Student: The target is a 2Fe-2S iron-sulfur cluster binding domain-containing protein, with this sequence: MCEIVFIDSAGRETRVEAQDGETVMAAAVRSGIDGIVAQCGGALACGTCHCYVEQPHLDLLPPPSEEEAAMIEFVMEPAANSRLSCQILASSVVDGMRVVVPDSQH

The starting design is a 91-residue minibinder: SLMGAVGRAVNAAVASTRHMAAAYGDPDDPALRREIRVFVRRVLLISEARMSRRERRRFRRGFRRGFAREARRLGLGVFIELADEVLRELQ

Co-folded model of the target and the binder:
């Protein structure tokens, strides 16, 4: 179990408990986080699960796969800390991880 | 470069198609086919955003050819028609 902190563009924080091995996207969707759409069901395919991961937890994550990196190029506003939340697994290593959610994926 | 943009677009579109096909299972699933079209359309529109009309024509030809080649290589040939449909819709 770990806690993930989702942050919207207004700075509003929503704290979500995630189970080990659950994706960040899955936790966001079941908790009603508006900026995470997950149109492809987390298939690493659609970019609608795009988020920004803050330090220090960004550096604790495995780097994105080549395929994730290729898809990040095609999200709306890519940045150095862009990740696809369907590719991030919750674990105790990322407890308290702060995840900034974009205003819109479309 | 124009060919660099083609390569990046093909890589993203083919990778997306491969992962979606694996997740859905049935290549004829309407939801799968819709999602492939949505992502291919996004890749094309973002790639072309700053291209001239001439560059766009060259880019689209390169994309069509590259997507078909890579999709066939990976056993995804059944999805080539979806990319062609999106290209026709954007004309």
């Amino acid at each position: 179990m770990c806690e993930i902190v989702f942050i919207d563009s207004a700075g509003r924080e929503t704290r979500v408990e995630a189970q080990d091995g659950e994706t960040v996207m899955a936790a966001a969707v079941r908790s009603g986080i508006d900026g995470i759409v997950a149109q492809c069901g987390g298939a690493l395919a659609c970019g609608t699960c795009h988020c920004y991961v803050e330090q220090p937890h960004l550096d604790l994550l495995p780097p994105p796969s080549e395929e994730e990196a290729a898809m990040i190029e095609f999200v709306m506003e890519p940045a150095a800390n862009s990740r696809l939340s369907c590719q991030i697994l919750a674990s105790s290593v990322v407890d308290g991880m702060r995840v900034v959610v974009p205003d819109s994926q479309h | 470069s124009l060919m660099g943009a083609v390569g990046r677009a093909v890589n993203a579109a083919v990778a997306s198609t491969r992962h979606m096909a694996a997740a859905y299972g049935d290549p004829d699933d309407p939801a799968l086919r819709r999602e492939i079209r949505v992502f291919v359309r996004r890749v094309l529109l973002i790639s072309e955003a700053r291209m001239s009309r001439r560059e766009r024509r060259r880019f689209r030809r390169g994309f069509r050819r590259g997507f078909a080649r890579e999709a066939r290589r990976l056993g995804l040939g059944v999805f080539i028609e979806l990319a062609d449909e999106v290209l026709r819709e954007l004309q």

How does it sit?

Tutor: Two binder helices lie against target loops and a helix. On the first, R8 and R18 form salt bridges with target E73 and E67, while S16, H19 and M20 meet the loop around target A45. On the second, F39 touches target C46 and M71, and V43 and I46 join the first helix's A12 against target F74. Every structure and change in binding here comes from a model's prediction of the interface, not from measurement.

Student: The first trial changes binder S to F at position 16. The serine hydrogen-bonds to the backbone of target A45 and touches A45 and M71. What happens?

Tutor: The variant is expected to be a weaker binder, and the model cannot place it reliably. Phenylalanine gives up the hydrogen bond and may lack room in these surroundings.

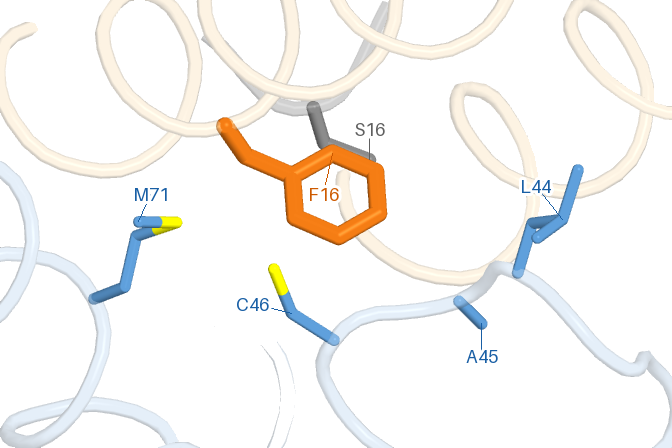
S to F at position 16 near target A45, C46 and M71, with the old side chain gray, the new one orange and target residues blue. Only one of the repeated predictions is pictured each time, with dashes for its possible hydrogen bonds; the discussion ignores those that don't recur across predictions.

Student: Next come R to K at position 8, A to I at 9 and E to V at 35. The old residues pair with target E73, graze F74 and touch Q39, respectively.

Tutor: A much weaker binder is expected, with no dependable pose. Lysine keeps the charge but has less reach, and the other two add branched hydrocarbon. Any of them could be responsible.

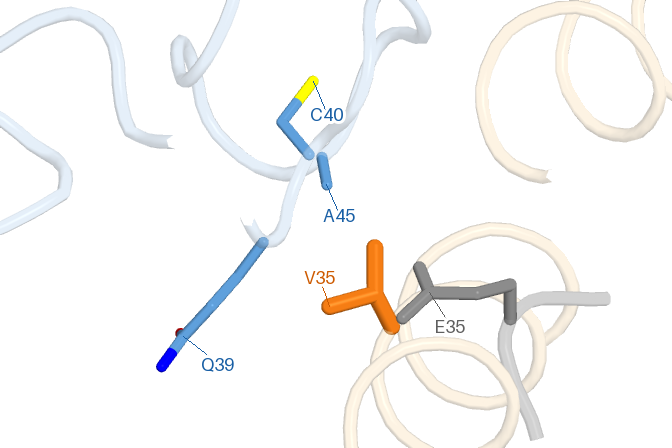
E to V at position 35, with target Q39, C40 and A45.

Student: What about M to S at position 20, where methionine rests on target A45?

Tutor: That is expected to be a weaker binder. Its placement is uncertain, but a short polar serine probably cannot cover the loop as methionine does.

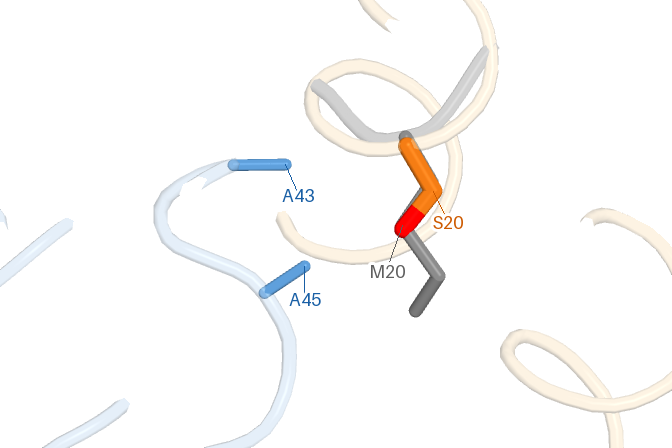
M to S at position 20, overlaid on the starting pose beside target A43 and A45.

Student: Now A to M at position 9, A to E at 12 and A to M at 23. A12 sits against target F74, while A9 brushes F74 and A23 brushes A43.

Tutor: Together they give what is expected to be a far weaker binder, without a trustworthy pose. A negative charge against an aromatic ring and near target E73 looks unfavorable, though the mutations cannot be separated.

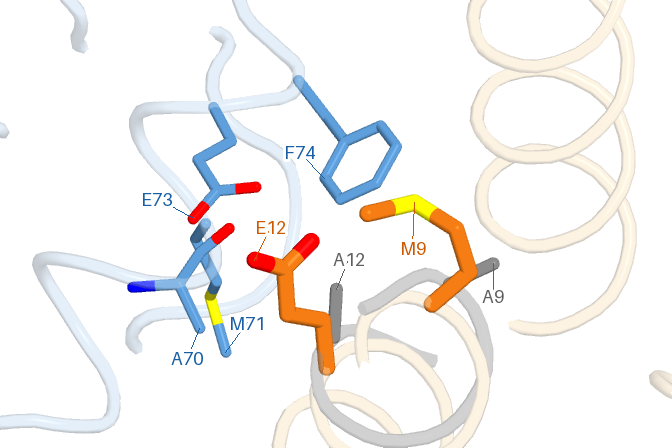
A to E at position 12 and A to M at 9, overlaid on the starting pose near target E73 and F74.

Student: And R to L at position 8, S to M at 16 and R to L at 42? R8 pairs with target E73, while S16 and R42 hydrogen-bond to the backbone of target A45 and C46.

Tutor: This too is expected to be a much weaker binder, and no convincing arrangement emerges. The new side chains can make none of those polar links, which may explain it.

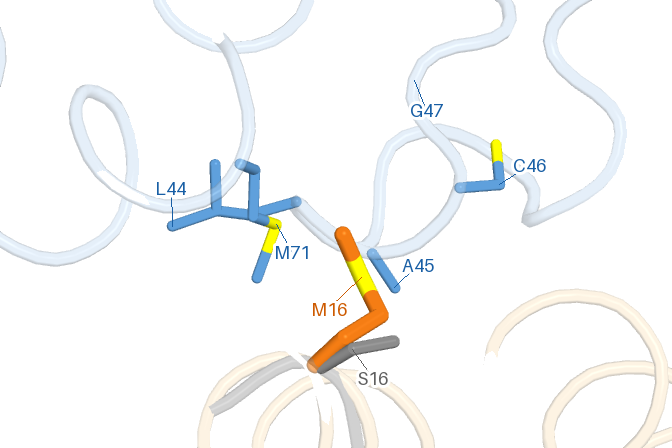
S to M at position 16, overlaid on the starting pose near target A45, C46 and M71.

Student: Take R to V at position 18 alone. The arginine has a salt bridge to target E67.

Tutor: Expect a far weaker binder, with no reliable pose. Valine cannot pair with glutamate, and its branching suits a helix poorly. Both may contribute.

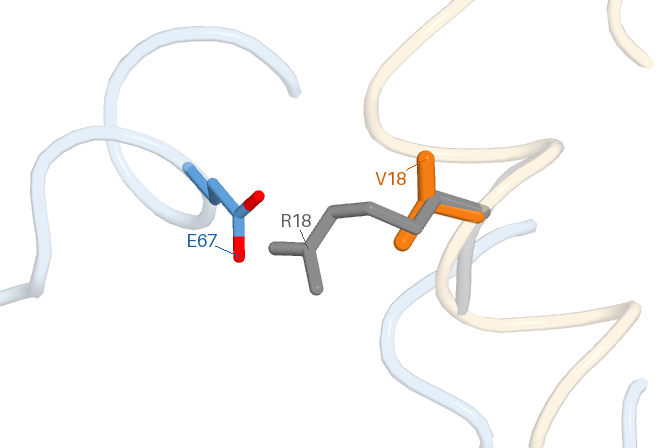
R to V at position 18, overlaid on the starting pose beside target E67.

Student: Back at position 20, how does M to F fare in place of methionine's contact with target A45?

Tutor: It is expected to be a weaker binder, again of uncertain placement. Since serine also loses, the site may want a side chain that is both hydrophobic and flexible.

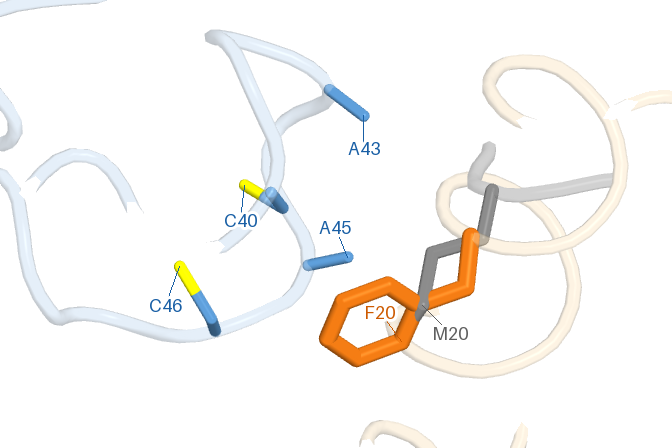
M to F at position 20, with target C40, A43, A45 and C46.

Student: Then there is A to L at position 9, where alanine only skims target F74.

Tutor: That one mutation is expected to make a much weaker binder, which the model cannot dock convincingly. The faint original contact does not explain this. Isoleucine and methionine here also belong to losing variants, so perhaps there is little space.

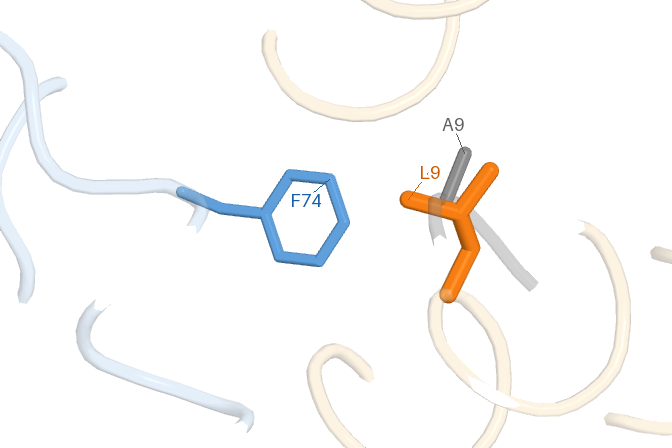
A to L at position 9, beside target F74.

Student: What does R to N at position 18 do, given arginine's pairing with target E67?

Tutor: The prediction is a weaker binder with no settled pose, though the drop is smaller than with valine. Asparagine is polar but short and uncharged, so this design seems to need a positive partner for E67.

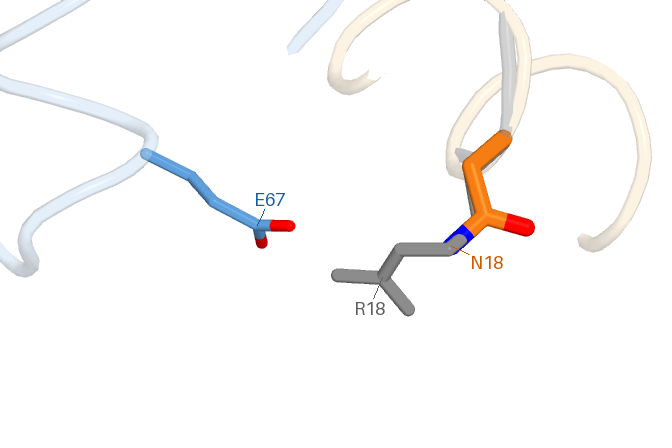
R to N at position 18, overlaid on the starting pose beside target E67.

Student: Next are A to R at position 15, H to V at 19 and A to M at 23. A15 grazes target E67, H19 touches L44 and hydrogen-bonds to E67, and A23 grazes A43.

Tutor: This variant is expected to be a stronger binder and becomes the running best, with all three mutations carried forward. R15 forms a salt bridge with target E67, lies against L44 and hydrogen-bonds to its backbone. V19 meets target A45, M23 reaches C40, and binder R42 gains contact with target M76. R18 loses its salt bridge, so R15 appears to take over that job while the hydrophobic pair covers the loop. No single mutation can be credited.

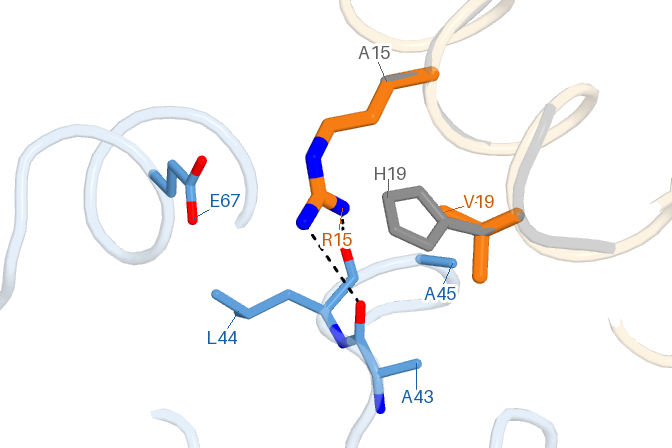
H to V at position 19 and A to R at 15, with the old binder overlaid on the new pose near target L44, A45 and E67.

Student: On that design, what about E to D at position 35? The glutamate now both touches and hydrogen-bonds to target Q39.

Tutor: It is expected to be about as strong a binder, so the running best keeps glutamate. Aspartate makes the same contacts, suggesting that either length serves in this pose.

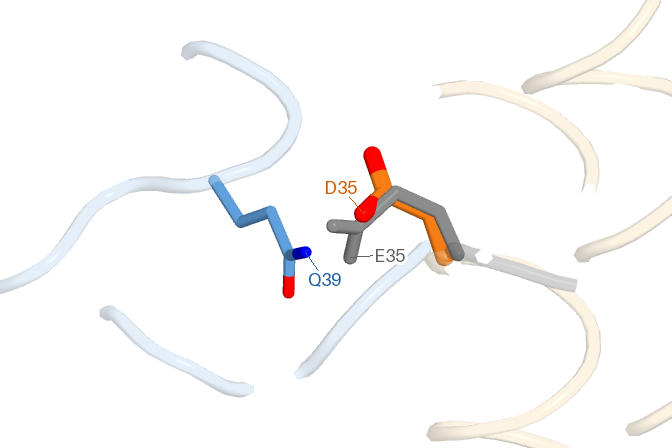
E to D at position 35, beside target Q39.

Student: And R to Q at position 8, where arginine lies along target E73 and forms a salt bridge?

Tutor: A weaker binder is expected. Glutamine only brushes target E73 and F74, probably because it lacks arginine's charge and length.

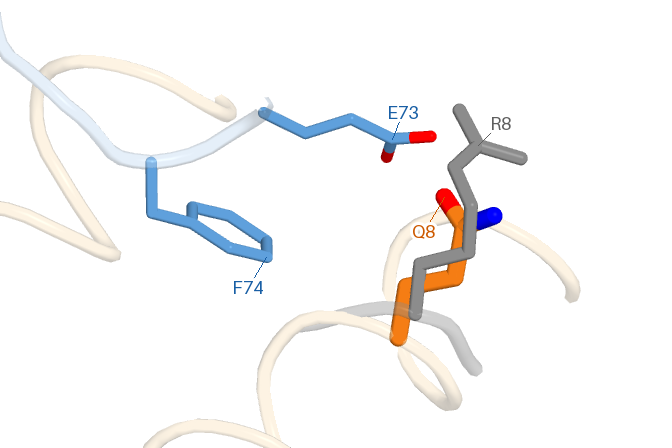
R to Q at position 8, with target E73 and F74.

Student: Consider A to Y at position 12, R to V at 15 and R to S at 42. A12 touches target F74, and R15 engages L44 and E67. R42 touches target M76 and hydrogen-bonds to the backbone of C46, F74 and Q105.

Tutor: The combination is expected to be a far weaker binder, with no credible pose. Removing both arginines sacrifices many polar links, and tyrosine may crowd F74, but their shares are unknown.

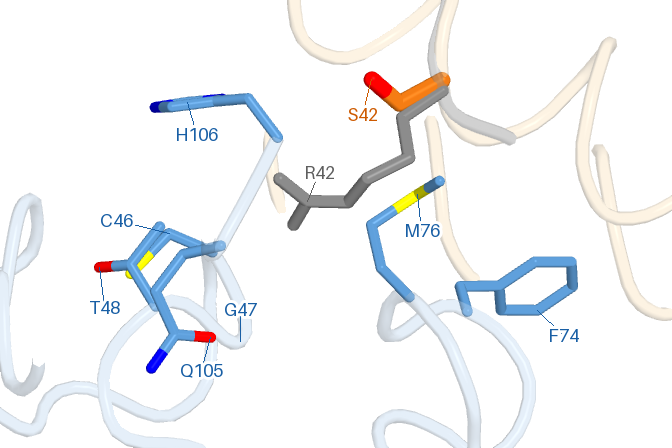
R to S at position 42, overlaid on the earlier pose near target C46, F74, M76 and Q105.

Student: How about A to L at position 9, S to D at 16 and M to Q at 23? A9 skims target F74, S16 touches A45 and hydrogen-bonds to its backbone, and M23 rests on C40.

Tutor: Here we expect a much weaker binder that cannot be placed reliably. Leucine at 9 is already costly alone in the starting design, and the other two put charge and polarity against a largely nonpolar loop. All three are suspects.

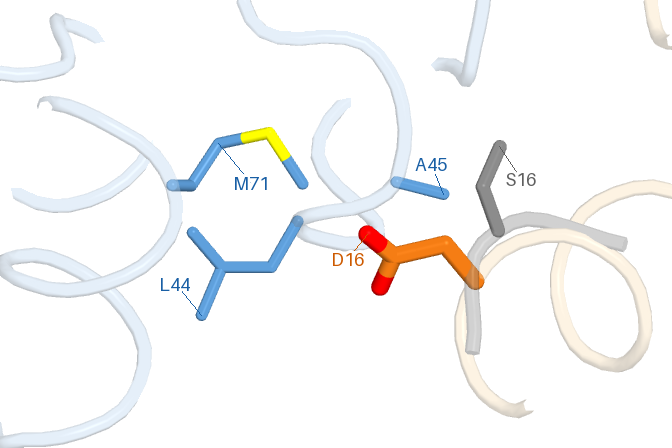
S to D at position 16, overlaid on the earlier pose near target L44, A45 and M71.

Student: Now S to F at position 16 is tried on the running best, where serine still touches and hydrogen-bonds to target A45.

Tutor: This time it is expected to be a stronger binder, and F16 is kept in the new running best. The ring lies against target Q39 and C46. Binder R15 gains contact with target A45, V19 with A43, and M20 with Q39. The mutations at 15, 19 and 23 may let the helix settle so that the ring fits, which would explain the opposite result in the starting design.

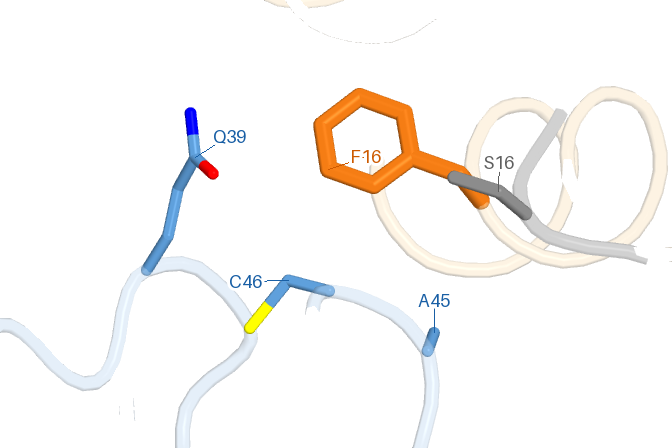
S to F at position 16, with target Q39, A45 and C46.

Student: With F16 present, what does E to D at position 35 do? Glutamate now only grazes target Q39.

Tutor: The result is expected to be a stronger binder, so D35 joins the running best. It hydrogen-bonds to target Q39, and binder I46 gains contact with target M76. With F16 and M20 now against Q39, the shorter acid may line up better. Earlier, glutamate already had that bond, leaving little to gain.

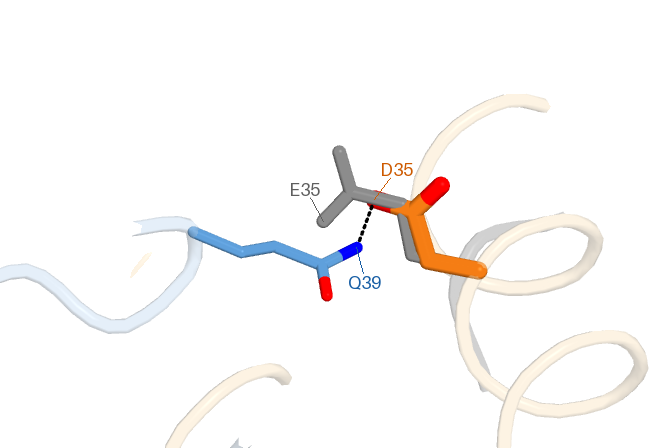
E to D at position 35, next to target Q39.

Student: Which design comes out best overall?

Tutor: That last one, carrying R15, F16, V19, M23 and D35. It has a confidently predicted interface and is expected to be a far stronger binder than the start. Its sequence is: SLMGAVGRAVNAAVRFTRVMAAMYGDPDDPALRRDIRVFVRRVLLISEARMSRRERRRFRRGFRRGFAREARRLGLGVFIELADEVLRELQ

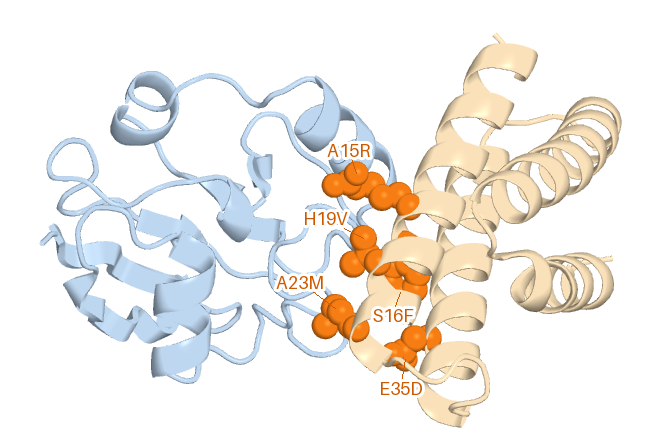
The final complex, with the target pale blue, the binder pale orange and side chains that differ from the start as orange spheres.

Student: So what does this target want from a binder?

Tutor: The predictions favor hydrophobic cover for the target loop from Q39 to C46, supplied by binder F16, V19, M20 and M23. Binder F39 covers target C46 and M71, while A12, V43 and I46 surround target F74.

They also favor long, positive side chains around those patches: binder R8 for target E73, R15 for the backbone of A43 and L44, and R42 for the backbone of C46 and F74. A short acid at binder position 35 suits target Q39. Both that preference and the one for F16 appear only after other mutations are in place.

The predictions argue against enlarging binder A9 and, less certainly, A12. They also disfavor serine or phenylalanine at 20, glutamine at 8, and removing R18 while it is the only positive partner for target E67.